Minibinder design against yeast glutathione S-transferase 2

The target is glutathione S-transferase 2 from Saccharomyces cerevisiae.

Target sequence: MNGRGFLIYNGGEKMKQKMIIYDTPAGPYPARVRIALAEKNMLSSVQFVRINLWKGEHKKPEFLAKNYSGTVPVLELDDGTLIAECTAITEYIDALDGTPTLTGKTPLEKGVIHMMNKRAELELLDPVSVYFHHATPGLGPEVELYQNKEWGLRQRDKALHGMHYFDTVLRERPYVAGDSFSMADITVIAGLIFAAIVKLQVPEECEALRAWYKRMQQRPSVKKLLEIRSKSS

Starting binder sequence: SKTAKELAEILAGYTPEERVEAGEEAVKRYYFVFGDDEYLSEEKLEELLEAFKNADEDEFDELFDEDDEDDLIFLKWLIKVAEDVRE

Modelled complex:
């Protein structure tokens, strides 16, 4: 625990950057960052602090002071800097070792990876989340103060269309953003993990997406996440 | 308690097979929503499955105290799960 941190270059000296992540181990959005950390061999460099979602801890003033949006995960650095949003945290993590493998090295790679990551958020992961919060019991009556079932069901349909879209992408490429695994794949993985929890299955005709997902589940980073979720489940 | 009675009454309107299914779904969703807190032990989750099967107010009252804030939140959540599974 005292040795936690990641060696960085600062002013001509190597030093450890301590990182704290506020999250919930079972959460699909936190899963994006946990997979990214595992892919970068940084998972042991981070201290995790649990935030209780069903008690609404993420909506209380103390947490809102860390993240205006009231969402997890949030990354805290040694100097007190707070970085929210999975894409932003992943960019930070990926750049930290000087060798970005998840977020792109060239302008073209960065553009395509970010486009596909945003598509995965807007067309799959976020719609599944809206379905969960609006058309299922969600996090319970103390957190789900407003629910619109019709809107939730429309978002479920949007997520299904998103699955078909990523199936067409994966017929043509081995990974969501091209020839290499990237944060865009991580976001689709998180979307499918969340979909499974709410009983939203990948359609049988989406053969490329199903095959890709089986391959993703064999990655050590994803297996490590499943170990955490198995204990939580 | 009032909340345990409401849950038991909802479940009493289900077939025995439906009660088992609702209990199993509640435990599955429990791990996703509550499992990080270790709020319920595995033994209590087994007792919860049995309480669902029996639709028995007294069994729910044995597991949960309506005057405990966390237990009340959880009981209300269970009511919503039971309703959702039927639909």
């Amino acid at each position: 625990m005292n040795g936690r941190g990641f060696l960085i270059y600062n002013g001509g000296e190597k030093m450890k950057q301590k990182m704290i992540i506020y999250d919930t181990p079972a959460g699909p959005y936190p899963a994006r960052v946990r997979i990214a950390l595992a892919e970068k061999n940084m998972l042991s460099s981070v201290q995790f602090v649990r935030i209780n979602l069903w008690k609404g801890e993420h909506k209380k003033p103390e947490f809102l002071a860390k993240n205006y949006s009231g969402t997890v995960p949030v990354l805290e650095l040694d100097d007190g800097t707070l970085i929210a949003e999975c894409t932003a945290i992943t960019e930070y993590i990926d750049a930290l070792d000087g060798t970005p493998t998840l977020t792109g090295k060239t302008p073209l790679e960065k553009g395509v990876i970010h486009m596909m990551n945003k598509r995965a958020e807007l067309e799959l992961l976020d719609p599944v989340s809206v379905y969960f919060h609006h058309a299922t019991p969600g996090l319970g009556p103390e957190v789900e103060l407003y629910q619109n079932k019709e809107w939730g069901l429309r978002q479920r349909d949007k997520a299904l269309h998103g699955m078909h879209y990523f199936d067409t992408v994966l017929r043509e490429r081995p990974y969501v953003a091209g020839d290499s695994f990237s944060m865009a794949d991580i976001t689709v993985i998180a979307g499918l993990i969340f979909a499974a929890i709410v009983k939203l299955q990948v359609p049988e005709e989406c053969e490329a997406l199903r095959a890709w997902y089986k391959r993703m589940q064999q990655r050590p980073s994803v297996k490590k996440l499943l170990e955490i979720r198995s204990k939580s489940s | 308690s009032k909340t345990a009675k409401e849950l038991a009454e909802i479940l009493a309107g289900y077939t025995p097979e439906e009660r088992v299914e609702a209990g199993e779904e509640a435990v599955k969703r429990y791990y996703f929503v509550f499992g990080d807190d270790e709020y319920l032990s595995e033994e209590k989750l087994e007792e919860l499955l049995e309480a669902f099967k029996n639709a028995d107010e007294d069994e729910f009252d044995e597991l949960f105290d309506e005057d405990d804030e966390d237990d009340l939140i959880f009981l209300k959540w269970l009511i919503k799960v039971a309703e959702d599974v039927r639909e």

All structures and outcomes are computed rather than measured, with each change in binding reflecting how a structure prediction model rates that variant's interface.

Round 1 tries Phe34Leu in the binder's second helix, and the calculation probably disfavors it. Leucine still lies against target Trp54, but may suit that flat indole less well than an aromatic ring does. Nearby, binder Val33 loses target Leu139. The starting design remains the current lead.

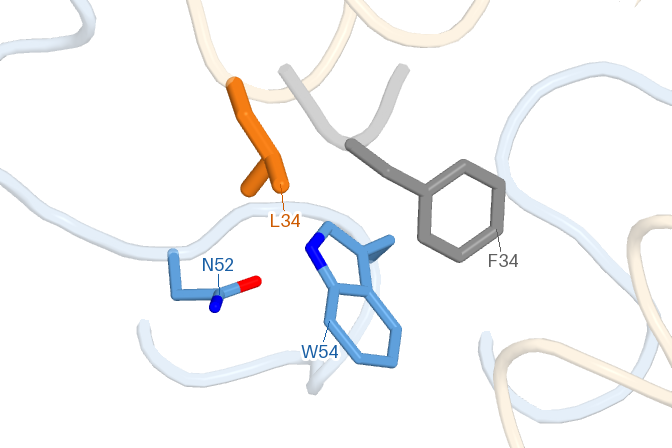
Phe34Leu beside target Asn52 and Trp54, with the old side chain in gray, the new one in orange and target residues in blue. Each close-up shows one of several predicted models, with close polar atoms joined by dashes; the description keeps to bonds found in a majority of the models.

Val81Leu, in the binder's fifth helix, leaves predicted affinity about the same in round 2. Either side chain rests on target Pro137, so the extra carbon seems to offer little. Val81 stays.

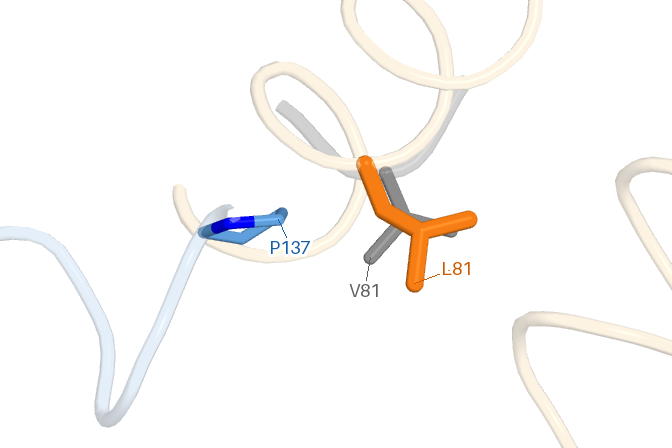
Val81Leu next to target Pro137.

Round 3 puts Gly35Tyr in the loop after helix 2, and the calculation is indifferent. Glycine only grazes target Ser232, while tyrosine leans on target Ala26. However, binder Phe32 slips away from target Pro28 and Phe132, which may cancel any gain. The swap is dropped.

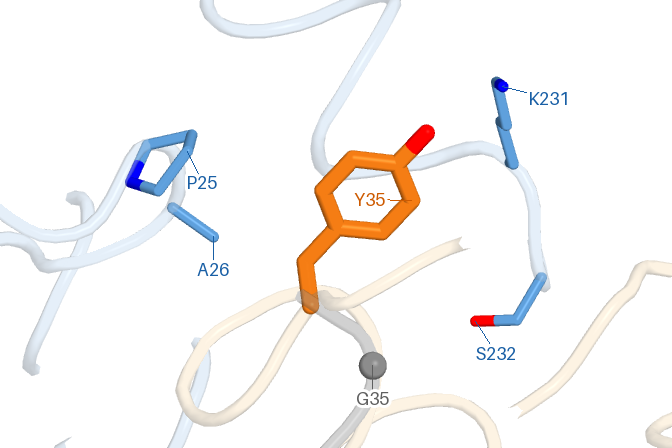
Gly35Tyr with target Pro25, Ala26, Lys231 and Ser232.

In round 4, Tyr31Leu + Val33Ile in helix 2 makes no appreciable difference to computed binding. Binder residue 31 trades target Ser232 and Ser233 for Lys231. Isoleucine keeps valine's contact with target Leu139 and reaches Trp54 too. Its backbone gains a hydrogen bond to target Thr24 as binder Asp36 loses its own, so gains and losses may balance. Neither swap is kept.

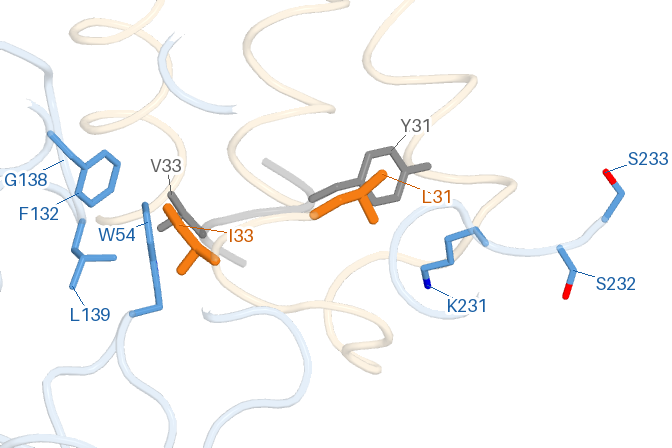
Tyr31Leu + Val33Ile with target residues including Trp54, Leu139, Lys231 and Ser232.

Round 5 combines Val33Trp + Lys80Leu, which is expected to reduce affinity. The original residues meet target Leu139 from helix 2 and target Pro137 from helix 5, respectively. The variant cannot be placed reliably, so contacts cannot show which swap is responsible, and both are discarded.

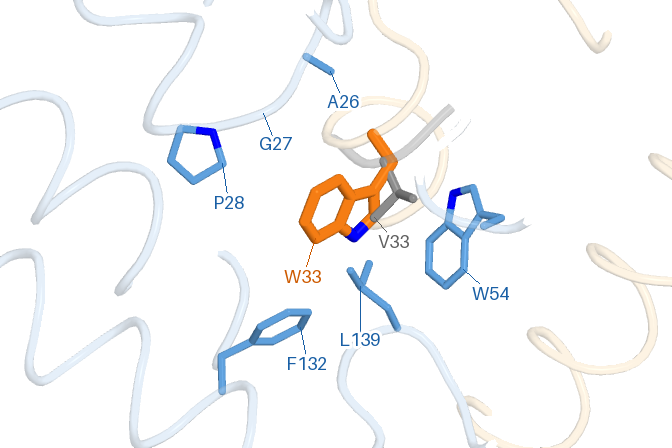
Val33Trp near target Pro28, Trp54, Phe132 and Leu139, with the old binder laid onto the new pose.

Asp84Trp, in helix 5, is favored by the calculation in round 6. Aspartate touches only target Pro137. Tryptophan spreads across target Thr136, Pro137, Val198 and Lys199 and hydrogen bonds to the backbone of Ala135. Its broad ring probably covers nonpolar surface that a short, charged side chain leaves exposed. This variant becomes the current lead.

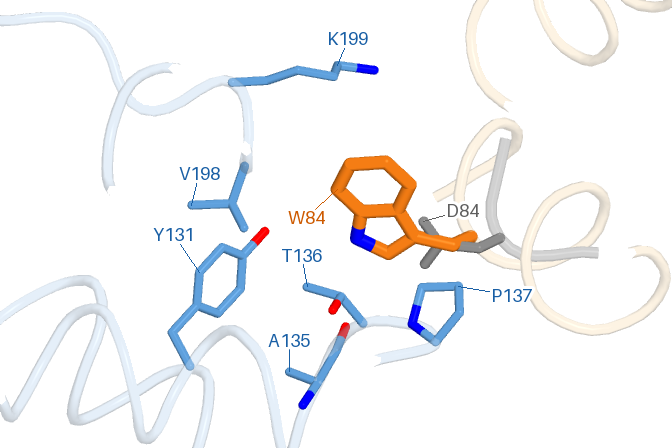
Asp84Trp among target Ala135, Thr136, Pro137, Val198 and Lys199.

Round 7 makes the helix 2 swap Phe32Val, and predicted affinity falls. Phenylalanine occupies a hydrophobic pocket formed by target Pro28, Phe132, Phe194 and Ile197, of which valine reaches only Ile197. New backbone hydrogen bonds to target Ser232 apparently do not compensate in this design, so Phe32 stays.

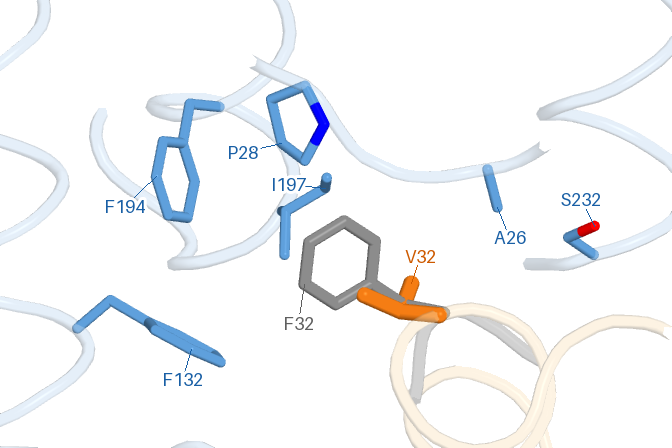
Phe32Val with target Pro28, Phe132, Phe194, Ile197 and Ser232.

Phe34Pro, in round 8, is strongly disfavored by the calculation. Phenylalanine lies against target Trp54, whereas the variant has no dependable docked position. Proline lacks a backbone amide hydrogen and may distort the end of binder helix 2, besides removing the aromatic ring. The current lead stands.

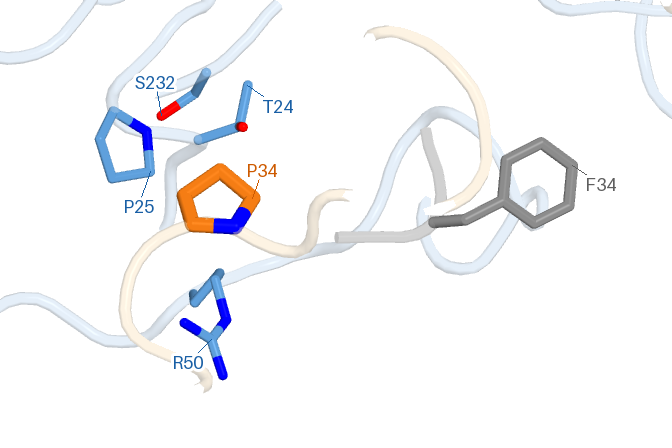
Phe34Pro near target Thr24, Pro25, Arg50 and Ser232, with the old binder superimposed on the new pose.

Round 9 brings Glu25Gln to helix 2 and is expected to enhance affinity. Glutamate hardly reaches target Lys199, while glutamine settles against it. Binder Lys28 also gains target Ile197, binder Val33 gains target Trp54, and the backbone of binder Phe34 hydrogen bonds to target Arg50. Removing an acid near a lysine might seem costly, but this one forms no salt bridge there, and the neutral amide may let the helix sit closer. The swap joins Trp84 in the current lead.

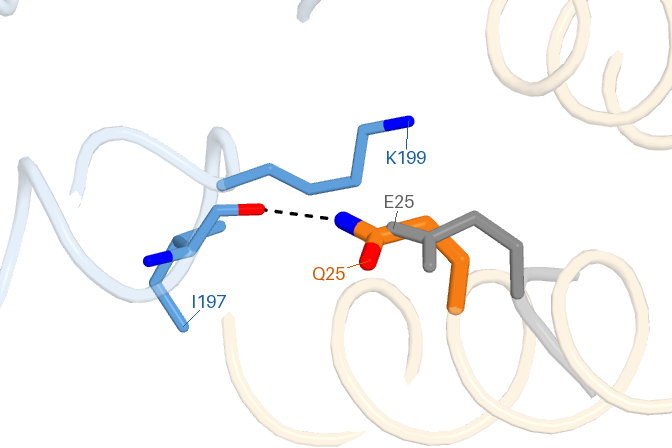
Glu25Gln beside target Ile197 and Lys199.

With Phe32Met in round 10, modelled binding weakens. Methionine retains target Pro28, Phe132 and Ile197 and adds a backbone hydrogen bond with Gly27, but misses Phe194. The flexible chain may fit less snugly than the ring in this setting. It is not adopted.

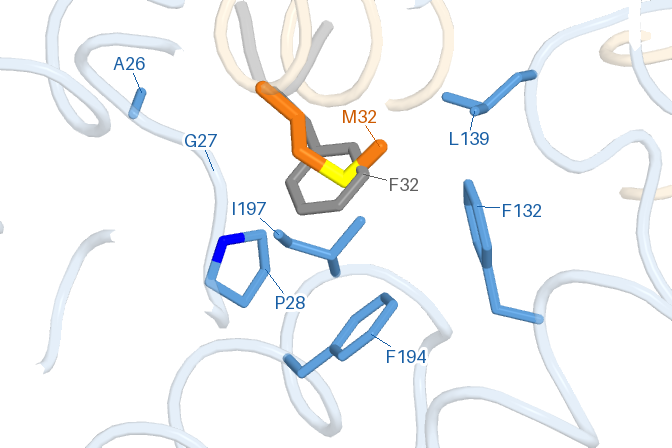
Phe32Met among target Gly27, Pro28, Phe132, Phe194 and Ile197.

Round 11 pairs Tyr31Leu + Phe32Met, and the calculation disfavors the combination. Leucine gives up tyrosine's hydrogen bond to the backbone of target Ser232 and moves to Ile228 and Arg229. Binder Asp36 loses its salt bridge to target Arg50. Methionine reaches the whole pocket here, so missing target Phe194 cannot be a general explanation. The current lead is unchanged.

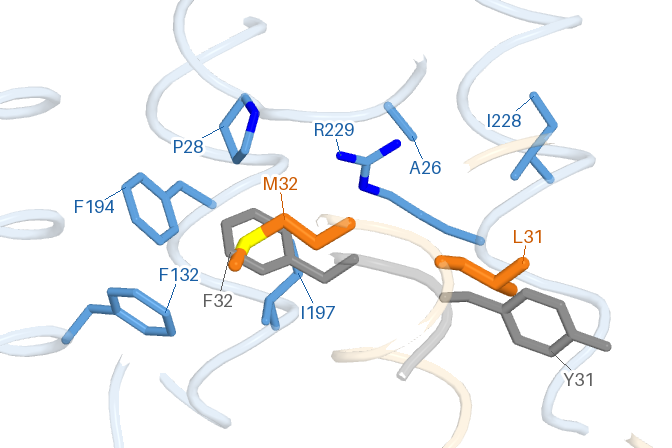
Tyr31Leu + Phe32Met with target Pro28, Phe132, Phe194, Ile228 and Arg229.

Round 12 repeats Phe32Val, now alongside binder Gln25, and expected affinity holds about level. Valine again keeps only target Ile197 from the pocket, and the contacts do not explain why that costs so little. Perhaps Gln25 makes the helix less dependent on this anchor than in round 7. Phe32 is retained.

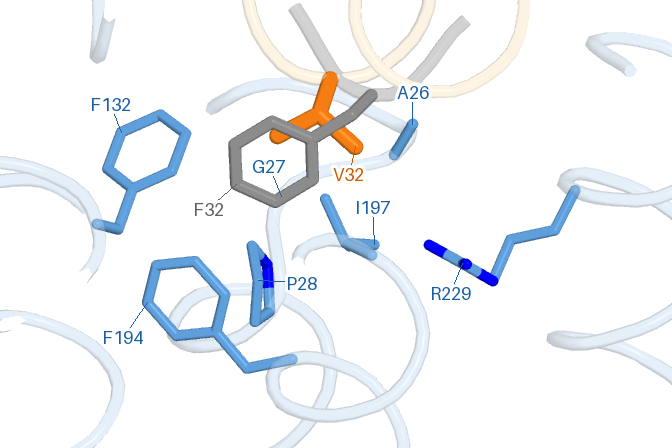
Phe32Val facing target Pro28, Phe132, Phe194 and Ile197.

Phe34Leu returns in round 13 and comes out roughly neutral in the calculation. Leucine preserves both the contact with target Trp54 and the backbone hydrogen bond to target Arg50, suggesting that an aliphatic side chain can suffice in this background. The swap is not carried forward.

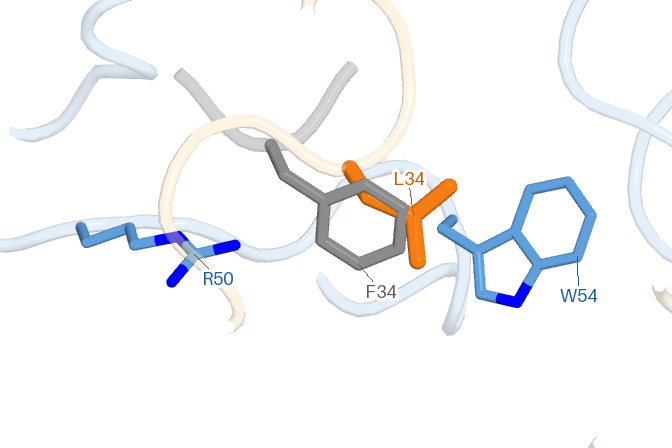
Phe34Leu beside target Arg50 and Trp54.

Round 14 tests Trp84Gln, which is expected to reduce affinity sharply. Glutamine keeps target Thr136 but lets go of Pro137, Val198 and Lys199, and binder helix 2 loses contacts as well. This supports the inference that the patch needs a large, mostly nonpolar partner. Trp84 stays.

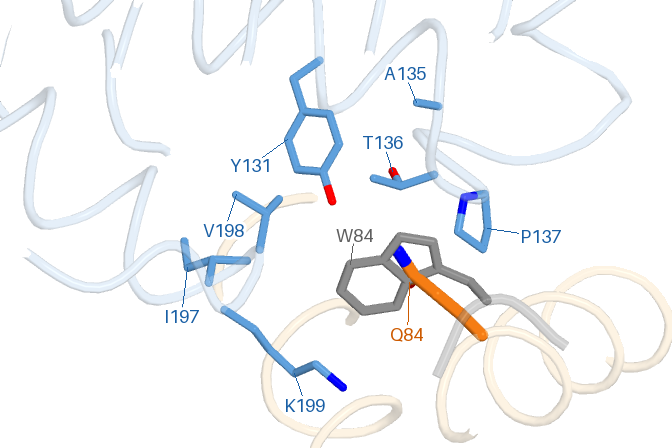
Trp84Gln with target Thr136, Pro137, Val198 and Lys199.

Gln25Glu + Phe32Met, in round 15, is heavily disfavored by the calculation. Both positions keep their target partners, yet binder Lys28 leaves target Ile197 and binder Val33 leaves target Trp54, reversing gains from round 9. The drop exceeds that for Phe32Met alone, which suggests that restoring the charge carries its own cost. The pair is set aside.

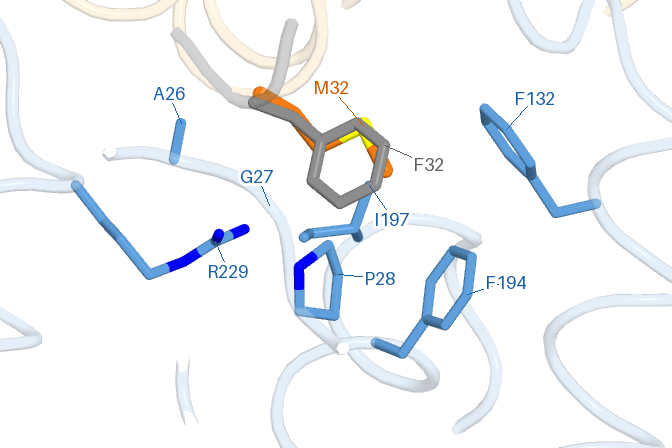
Phe32Met with target Pro28, Phe132, Phe194, Ile197 and Arg229.

Round 16 introduces Lys28Gln + Phe32Tyr in helix 2, lowering predicted affinity. Glutamine abandons lysine's contact with target Ile197 and merely brushes Ser232. Tyrosine keeps the pocket contacts and adds target Ala26 and Gly27, while binder Glu21 loses its salt bridge to target Lys199. Either the lost lysine or a hydroxyl in a nonpolar pocket could be responsible. Neither swap is kept.

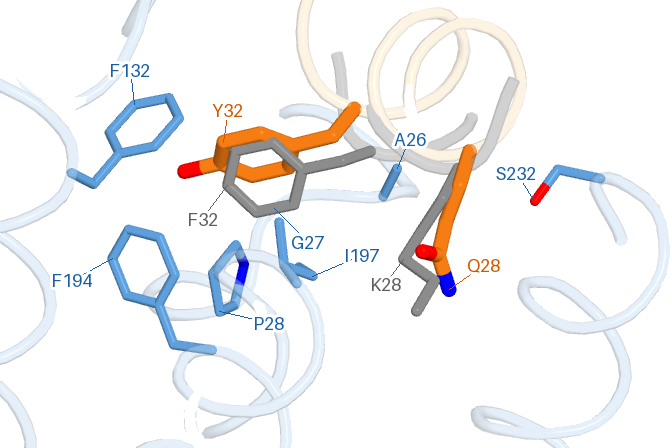
Lys28Gln + Phe32Tyr with target residues including Ala26, Gly27, Ile197 and Ser232.

In round 17, Phe32Met + Val33Ile is expected to enhance affinity. Methionine touches the same pocket residues as phenylalanine, and isoleucine adds target Leu53 to valine's partners, Trp54 and Leu139. Because Phe32Met alone is disfavored on the same lead, isoleucine appears to make the difference, plausibly by filling more of this hydrophobic surface. Its benefit may depend on its neighbors, since it is never tried alone and its pairing in round 4 is neutral. Both swaps enter the current lead.

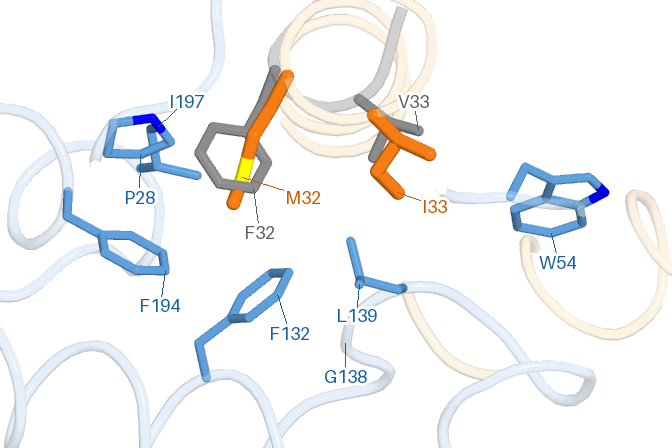
Phe32Met + Val33Ile among target Pro28, Trp54, Phe132, Leu139, Phe194 and Ile197.

The best design overall carries Glu25Gln + Phe32Met + Val33Ile + Asp84Trp. The calculation strongly favors it over the start and models its interface with confidence.

Final binder sequence: SKTAKELAEILAGYTPEERVEAGEQAVKRYYMIFGDDEYLSEEKLEELLEAFKNADEDEFDELFDEDDEDDLIFLKWLIKVAEWVRE

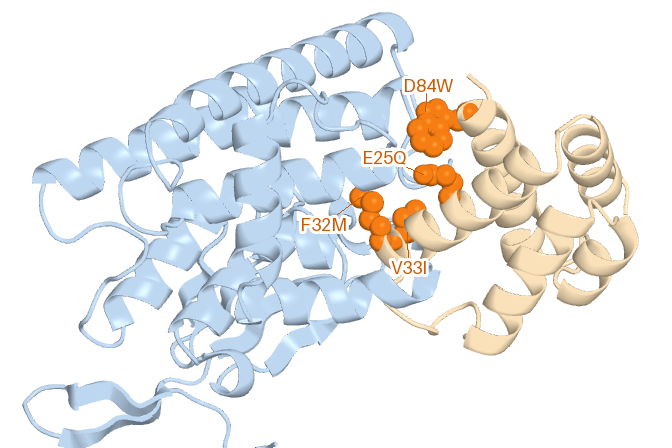
The final complex, with the target in pale blue, the binder in pale orange and side chains that differ from the start as orange spheres.

Against this target, the predictions favor hydrophobic coverage from binder helices 2 and 5. Binder position 84 does best with tryptophan spanning target Thr136, Pro137, Val198 and Lys199, and position 25 with neutral glutamine against target Lys199. The pocket at target Pro28, Phe132, Phe194 and Ile197 suits a sizeable nonpolar residue at binder position 32: phenylalanine, or methionine when isoleucine at 33 reaches target Leu53, Trp54 and Leu139. Binder position 34 calls for a hydrophobic side chain on target Trp54, with phenylalanine the safer choice. Around this core, the model places binder acids against target Arg50, Lys55, Lys149 and Lys199, though no round tests those salt bridges directly.

On the binder, the predictions argue against smaller polar residues at 84, glutamate at 25, proline at 34, and methionine at 32 without isoleucine beside it. Valine at 32 and leucine at 34 are tolerated only in the lead carrying both Gln25 and Trp84, so a swap is best judged together with the rest of the interface.